Q: The target is 4a-hydroxytetrahydrobiopterin dehydratase from Burkholderiales: MNAPHTSCDQHARVPVLDITAIATHLNRVPQWKIEDERLTRSFHFSTAAEAAVFVNRVAAMAESCNHHPRVDWWKRDVTLELYTHKSNGLTVRDFEFAETCDPLSEAIA

The starting nanobody binder, numbered sequentially like the target, is: QVQLVESGGGLVQVGGSLRLSCVVSGSISIFSPMGWYRQAPGKRREMVADIYRNGIAFYAGSVKGRFTISRDNAKKTSYLQMNNVKPEDTGVYYCRLIGRGSYWGQGTQVTVSS

Structure prediction before any mutation:
């Protein structure tokens, strides 16, 4: 019998973070900010090809646990916006996603 | 605390095969890919392959078609199957977990003899 790590498999009810919790989580992702109630960061790459690789890796992350950011890609710039629609707010899933994006972008650049 | 332990390295002849394993202890973020990197003497550490929780994988061009990455989520293990190895594949192979705190294994030596 498999003992699944259950954090991805469905609507694990993930609570909306209050302002204090958001401030605490933001300390781990200092290059991200809250804009229009979304956890947001823009990434700039040396080439459009590198930006495309990053977008592809972000898409793979999103598919791996069914948690999808808004992705705006223009030339060498990519902007990500994170929000948990099912919870109607920001959750730890948004911050975990952001925390993975940062070192991923550095590995590509 | 997260720890990564590689195994399976060693001496292999040109054209041969070798299988590396990496076991992770501790919690893995649901978004973190498990990856393999390598460092040849006098060169920078480079990505070889990585794989996401759902099996989507990416490969460096130099190994595509020859190496295969896989993972067993229940065992928190990734595998790198190295086929048709070449002298340029010689190096220290590191397991990596990308995410909160980038974690590396200790490395396992692969030496391809001509």
């Amino acid at each position: 019998m498999n003992a699944p790590h259950t954090s991805c498999d469905q609507h694990a009810r993930v609570p909306v973070l209050d302002i204090t919790a958001i401030a605490t989580h933001l300390n781990r992702v200092p290059q991200w900010k809250i804009e229009d109630e979304r956890l947001t960061r823009s990434f700039h790459f040396s080439t459009a090809a590198e930006a495309a690789v990053f977008v592809n890796r972000v898409a793979a992350m999103a598919e791996s646990c069914n948690h999808h950011p808004r992705v705006d890609w223009w030339k060498r710039d990519v902007t990500l916006e994170l929000y948990t629609h099912k919870s109607n707010g920001l959750t730890v899933r948004d911050f975990e996603f952001a925390e993975t994006c940062d070192p991923l972008s550095e590995a590509i650049a | 605390q997260v720890q990564l332990v590689e195994s399976g390295g060693g001496l292999v002849q040109v054209g041969g095969s070798l299988r590396l394993s990496c076991v992770v202890s501790g919690s893995i973020s649901i978004f973190s890919p498990m990856g393999w990197y390598r460092q040849a003497p006098g060169k920078r550490r480079e990505m070889v392959a990585d794989i996401y929780r759902n099996g989507i994988a990416f490969y460096a061009g130099s190994v595509k078609g020859r190496f295969t990455i896989s993972r067993d989520n229940a065992k928190k293990t990734s595998y790198l199957q190295m086929n048709n190895v070449k002298p340029e594949d010689t190096g220290v192979y590191y397991c990596r977990l990308i995410g909160r705190g980038s974690y590396w294994g200790q490395g396992t030596q692969v030496t391809v003899s001509s």

A: All structures and binding effects here are model predictions, so experiments might show something different.

Q: In the first trial, tell me what the binder replacements F58→Y and G99→P do to affinity.

A: They lower predicted affinity sharply, leaving no reliable pose. Binder F58 originally rests against target N56, R57 and A60. An added hydroxyl there or a rigid proline in CDR3 could be responsible.

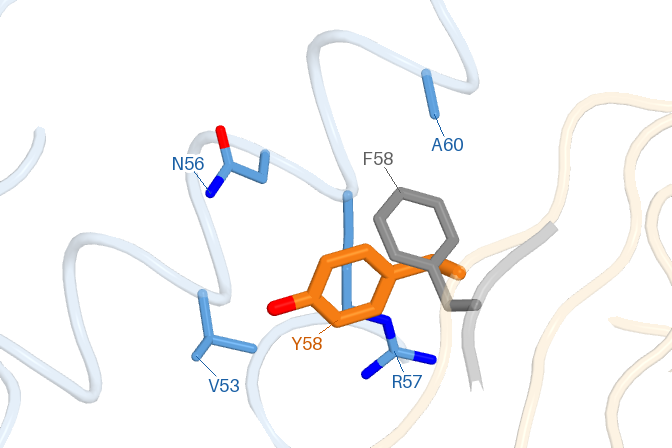
F58→Y near target N56, R57 and A60, with the old side chain gray, the new one orange and target residues blue. Dashes in these pictures mark polar contacts in a single prediction; the description keeps to bonds found in a majority of the models.

Q: Does F31→N hurt binding?

A: Yes, it is predicted to. In CDR1, F31 nestles among target M61, C65, H67, R93, E96 and F97, whereas asparagine reaches only C8. The pose shifts and binder I30 loses its packing. A small polar group probably cannot fill the ring's space.

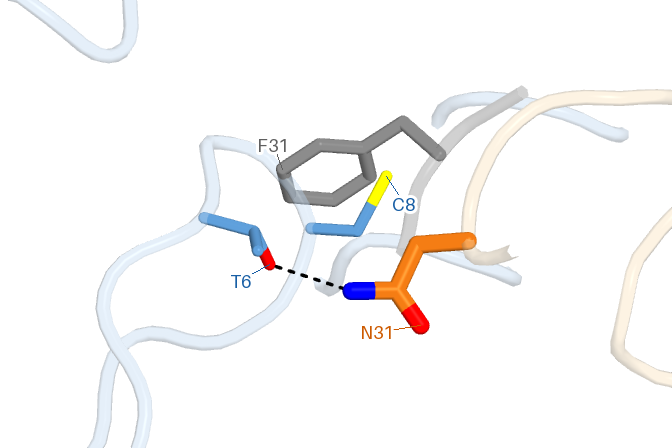
F31→N near target T6 and C8, with the old binder overlaid on the new pose.

Q: Is the R53→Y variant a poorer binder than the running best?

A: No, it is predicted to be better, and becomes the running best. In CDR2, arginine only grazes the target, while tyrosine lies against its T6 and C8. Binder Y52 and I56 also gain contacts with target R57 and E63, respectively, so the benefit may come from the wider loop.

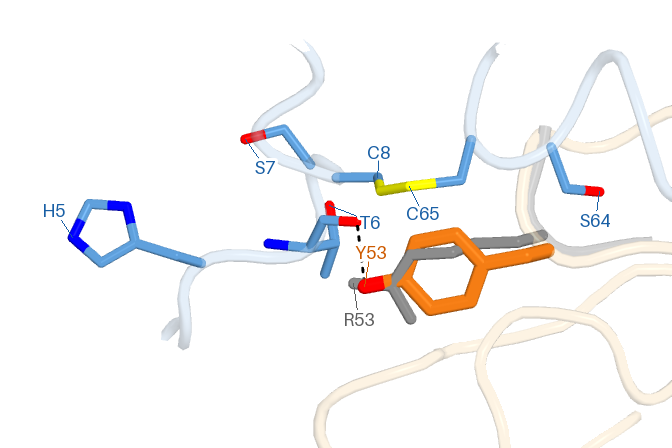
R53→Y near target T6, C8 and S64.

Q: Do S29→G and G99→Q make the binder stick better?

A: Yes, predicted binding improves, and both carry forward. Binder position 29 loses faint contacts with target E96 and T100, and glutamine merely brushes target P103. The contacts don't explain the gain.

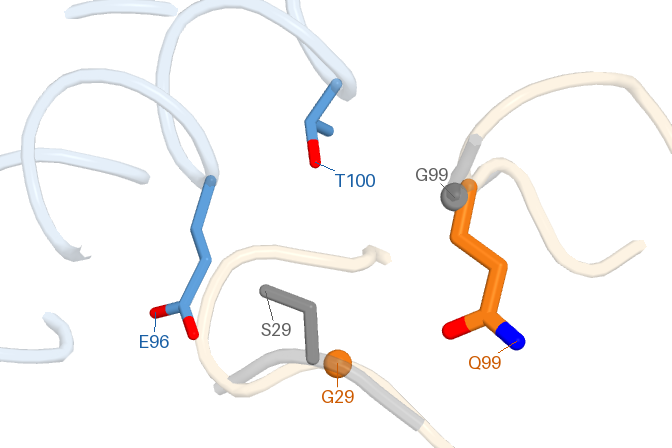
S29→G and G99→Q near target E96 and T100.

Q: How would Y53→K change the interaction?

A: It likely wouldn't change predicted binding, so tyrosine stays. Lysine trades contact with target C8 and a backbone hydrogen bond to S64 for contact with T6. Binder I30 gains a backbone hydrogen bond to target E96, perhaps compensating.

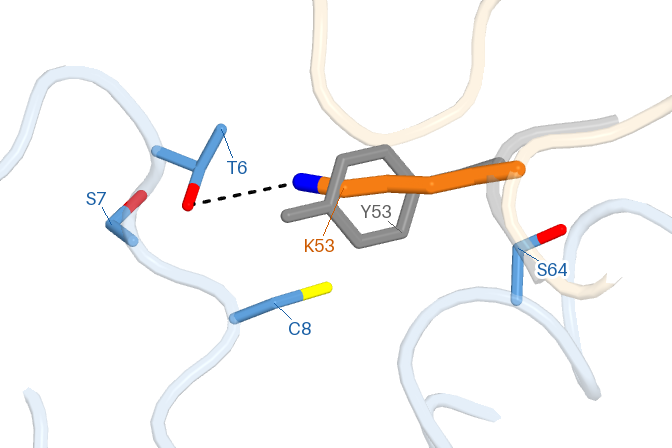
Y53→K near target T6, C8 and S64.

Q: Tell me what F31→S with Y52→F does to affinity.

A: Predicted affinity falls steeply. The pose moves, and serine reaches only target C8. Binder F52 keeps tyrosine's contacts with target R57, A60 and M61 and adds L104, so losing the ring at 31 is the likelier cause.

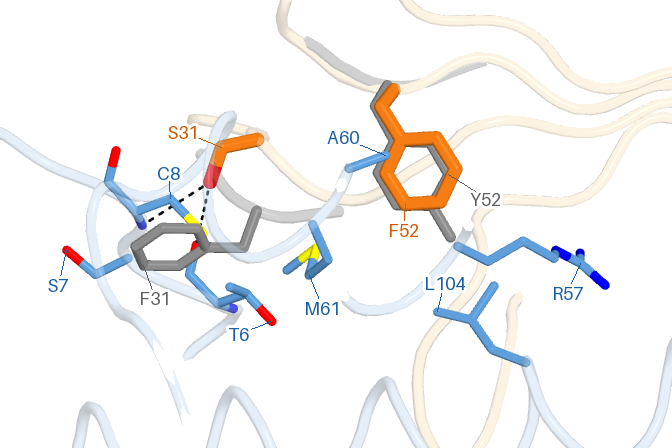
F31→S and Y52→F near target C8, R57 and M61, with the old binder overlaid on the new pose.

Q: Do I30→Y, Y52→K, Y53→M and R100→K hurt binding?

A: Yes, severely in the prediction, which yields no dependable pose. Tyrosine may crowd isoleucine's place against target C8, C65 and R93, and lysine at 52 would bring positive charge near target R57. Neither explanation is isolated.

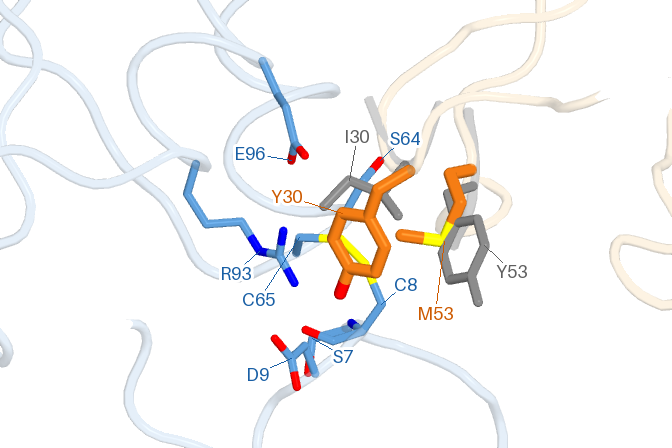
I30→Y and Y53→M near target C8, C65 and R93, overlaid on the earlier pose.

Q: Is the variant with P33→E, Y52→T, Y53→H and F58→D poorer than the running best?

A: Yes, it is predicted to be far poorer, and its placement is uncertain. It removes both binder rings, Y52 and F58, that cover target R57 and A60. Smaller polar groups plausibly cover that helix less well.

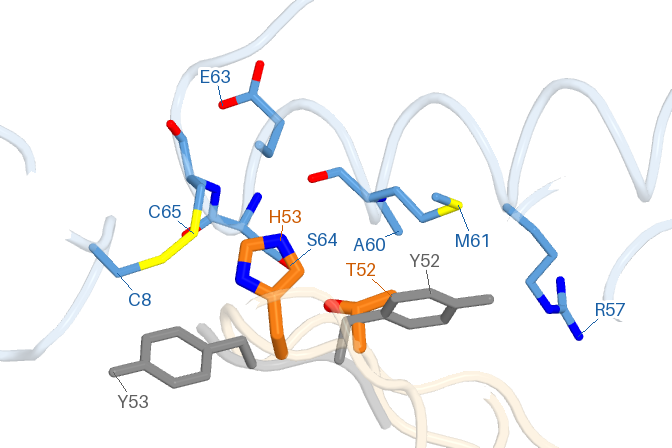
Y52→T and Y53→H near target R57, A60 and S64, overlaid on the earlier pose.

Q: Do S32→A, Y53→P, N54→D and F58→L make it stick better?

A: No, modelled binding gets much worse. Proline touches target C8 and C65, and aspartate stays beside S64, but leucine misses N56. Binder I30 also leaves target C65, and binder Y52 leaves target R57. These scattered losses may add up.

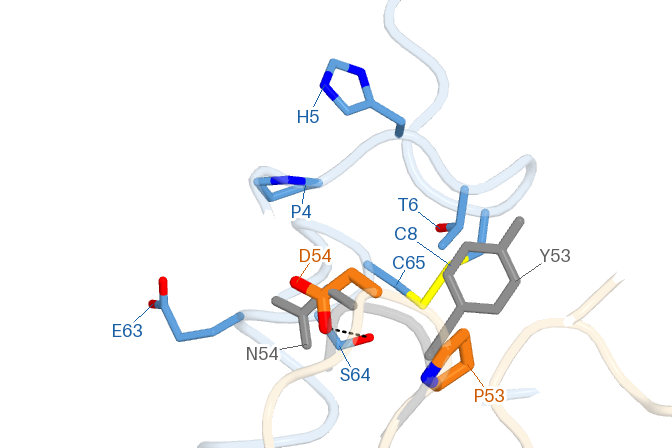
Y53→P and N54→D near target C8, S64 and C65.

Q: How would P33→Y, Q99→L, R100→K and G101→W change the interaction?

A: They are expected to weaken it greatly, and no trustworthy pose emerges. In the running best, binder R100 forms a salt bridge with target E99, while the other three hardly touch the target. Large rings replacing proline and glycine might distort the loops.

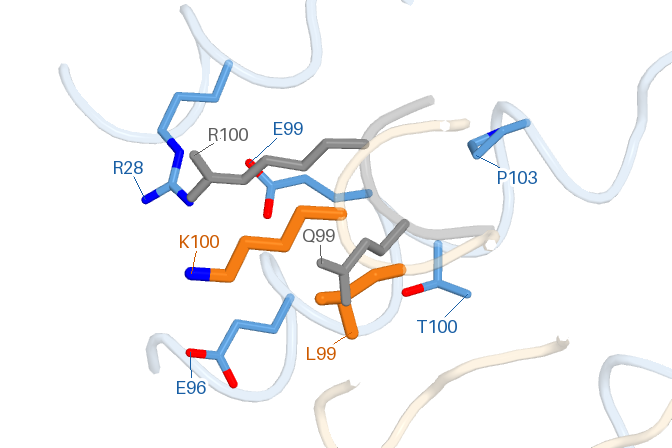
Q99→L and R100→K near target R28, E99 and P103.

Q: Tell me what Y53→H and G101→D do to affinity.

A: They leave predicted affinity about level, and neither is kept. Histidine loses target C8 and only skims S64, while aspartate makes no lasting contact. Tyrosine's contacts at 53 therefore seem dispensable.

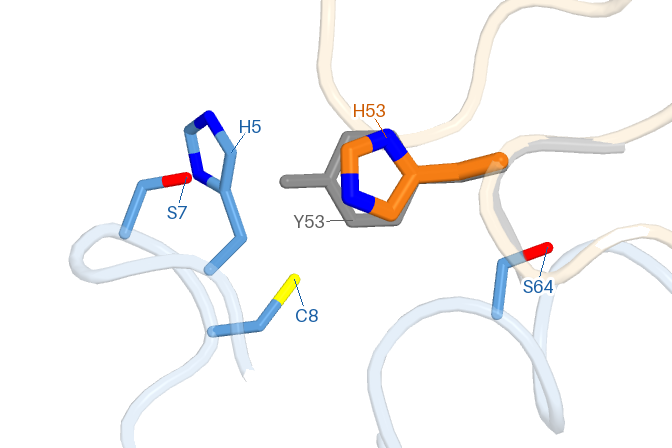
Y53→H near target C8 and S64.

Q: Do S32→A, P33→V, Y52→F and Y53→R hurt binding?

A: No, they are predicted to help, giving a new running best. Phenylalanine keeps target R57, A60 and M61, so the hydroxyl appears unnecessary, and arginine keeps C8. Binder A32 and V33 make no stable contact, but I30 gains a backbone hydrogen bond to target E96. CDR1 may sit more favorably, though no single replacement can take the credit.

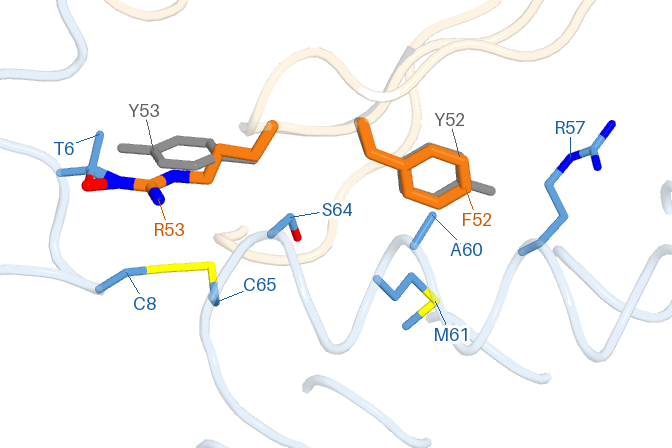
Y52→F and Y53→R near target C8, R57, A60 and M61.

Q: Is the variant with D50→E and G101→L poorer than the running best?

A: No, it is predicted to be roughly equivalent, and isn't adopted. Glutamate preserves the salt bridge to target R57, suggesting either acid serves, and leucine, like glycine, only grazes target P103.

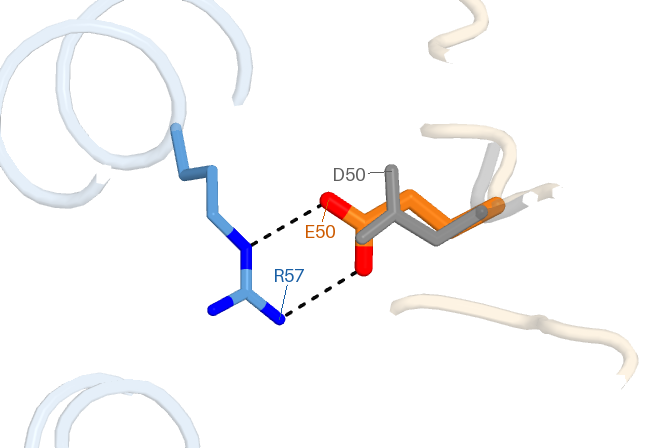
D50→E beside target R57.

Q: Does F31→S alone make it stick better?

A: No, predicted binding is far worse. Serine only brushes target C8, M61, C65 and T100, and binder I30 loses its hydrogen bond to target E96. As with asparagine, the result points to the phenyl ring as an anchor.

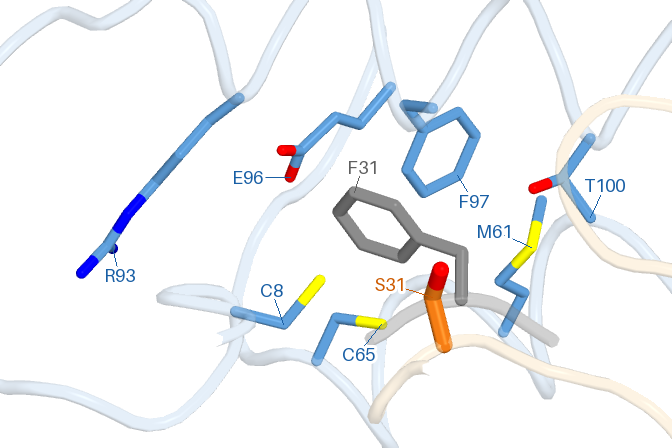
F31→S near target M61, C65 and F97.

Q: How would R53→P, N54→R, I98→L and Q99→Y change the interaction?

A: They would weaken it, by the prediction. Proline swaps target C8 for S64, arginine adds E63, and tyrosine makes little contact. Leucine keeps target L104 but loses P103, and binder F31 loses target C65. Those nonpolar losses may outweigh the gains.

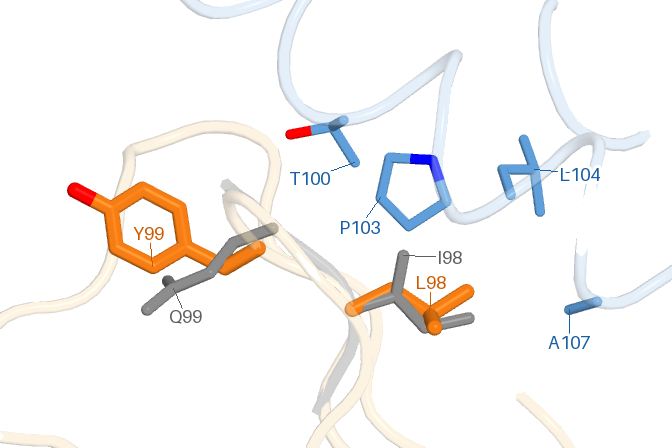
I98→L and Q99→Y near target T100, P103 and L104.

Q: Tell me what D50→G, F52→L, R96→Y and G101→Q do to affinity.

A: They cut predicted affinity heavily. Glycine gives up the salt bridge to target R57, and leucine leaves that arginine too, though it still meets A60 and M61. The other two scarcely engage the target, so uncovering its R57 is a plausible cause.

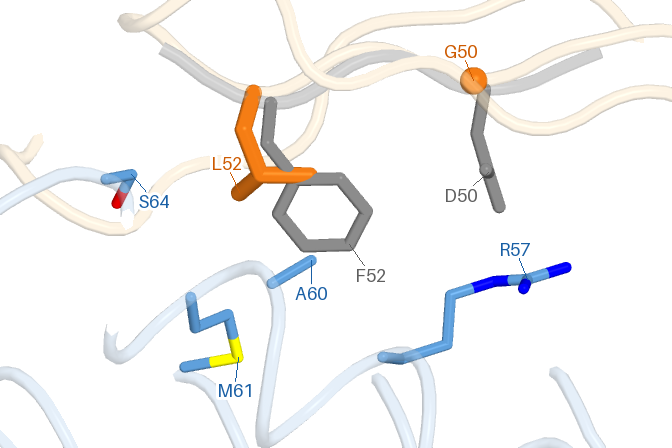
D50→G and F52→L near target R57, A60 and M61.

Q: Does V33→P hurt binding?

A: Yes, it is predicted to hurt considerably. Valine has no steady target contact, yet restoring proline shifts the pose and pulls binder I30 away from target C8, C65 and E96. Earlier designs tolerate proline, so its effect on loop shape probably depends on its neighbors.

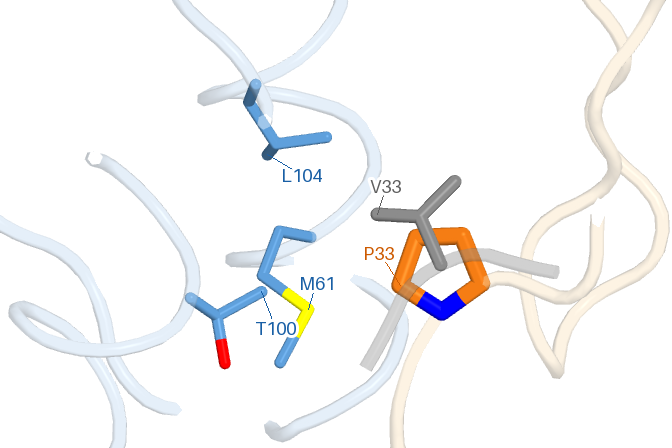
V33→P near target M61, T100 and L104.

Q: Is the variant with F31→K, F52→Q, R53→L and N54→Y poorer than the running best?

A: Yes, far poorer in the prediction, with no credible pose. Both binder rings that contact target M61 give way to charged or polar side chains, which probably suit that nonpolar surface badly.

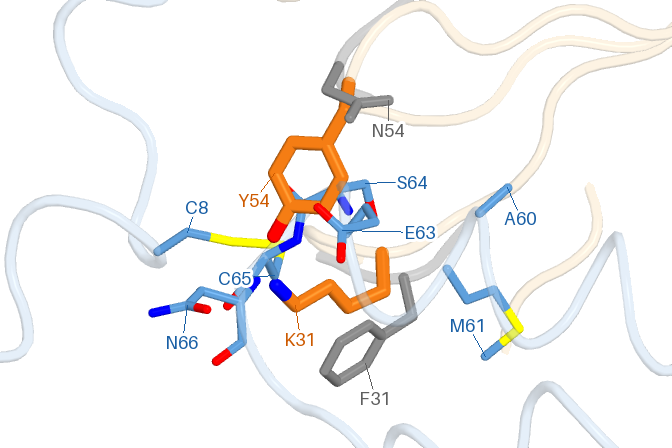
F31→K and N54→Y near target M61, S64 and C65, overlaid on the earlier pose.

Q: Do F31→D, V33→I, D50→N and R53→Q make it stick better?

A: No, computed binding is much worse, and the pose is unresolved. Aspartate would put negative charge in the ring's place near target E96, and asparagine cannot form a salt bridge with target R57. Either could contribute.

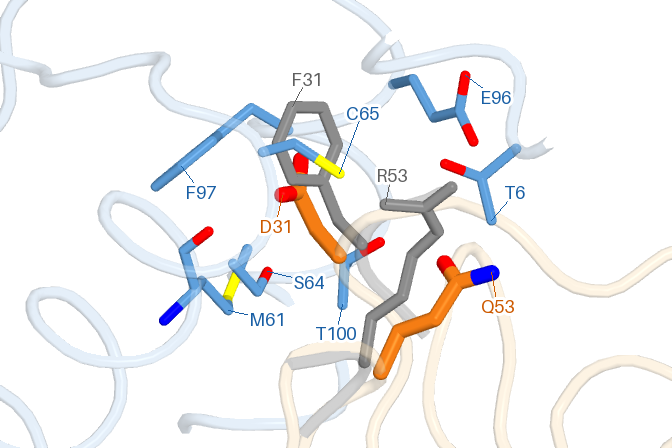
F31→D and R53→Q near target M61, C65 and E96, overlaid on the earlier pose.

Q: Which design is best overall?

A: The one from the twelfth trial, carrying S29→G, S32→A, P33→V, Y52→F and G99→Q, with position 53 back to arginine. It is predicted to bind far better than the start, with a confidently modelled interface: QVQLVESGGGLVQVGGSLRLSCVVSGSIGIFAVMGWYRQAPGKRREMVADIFRNGIAFYAGSVKGRFTISRDNAKKTSYLQMNNVKPEDTGVYYCRLIQRGSYWGQGTQVTVSS

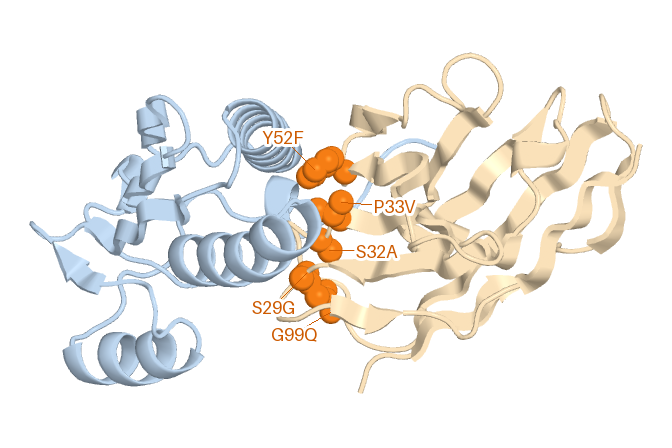
The final complex, with the target pale blue, the binder pale orange and side chains that differ from the start as orange spheres.

Q: What does this target want from a binder?

A: Most clearly, the predictions favor phenylalanine at binder position 31, seated among target M61, C65, H67, R93, E96 and F97, with binder I30 alongside against target C8 and C65. They also favor aromatic rings at binder 52 and 58 over target R57 and A60, an acid at binder 50 paired with target R57, and isoleucine at binder 98 against target P103 and L104, although that evidence comes from combined replacements. Binder position 53 accepts several aromatic or basic side chains.

The predictions argue against small or polar residues at binder 31, against stripping the rings and acid from around target R57, and against proline at binder 33 in the final loop, where valine appears to help without any steady contact of its own.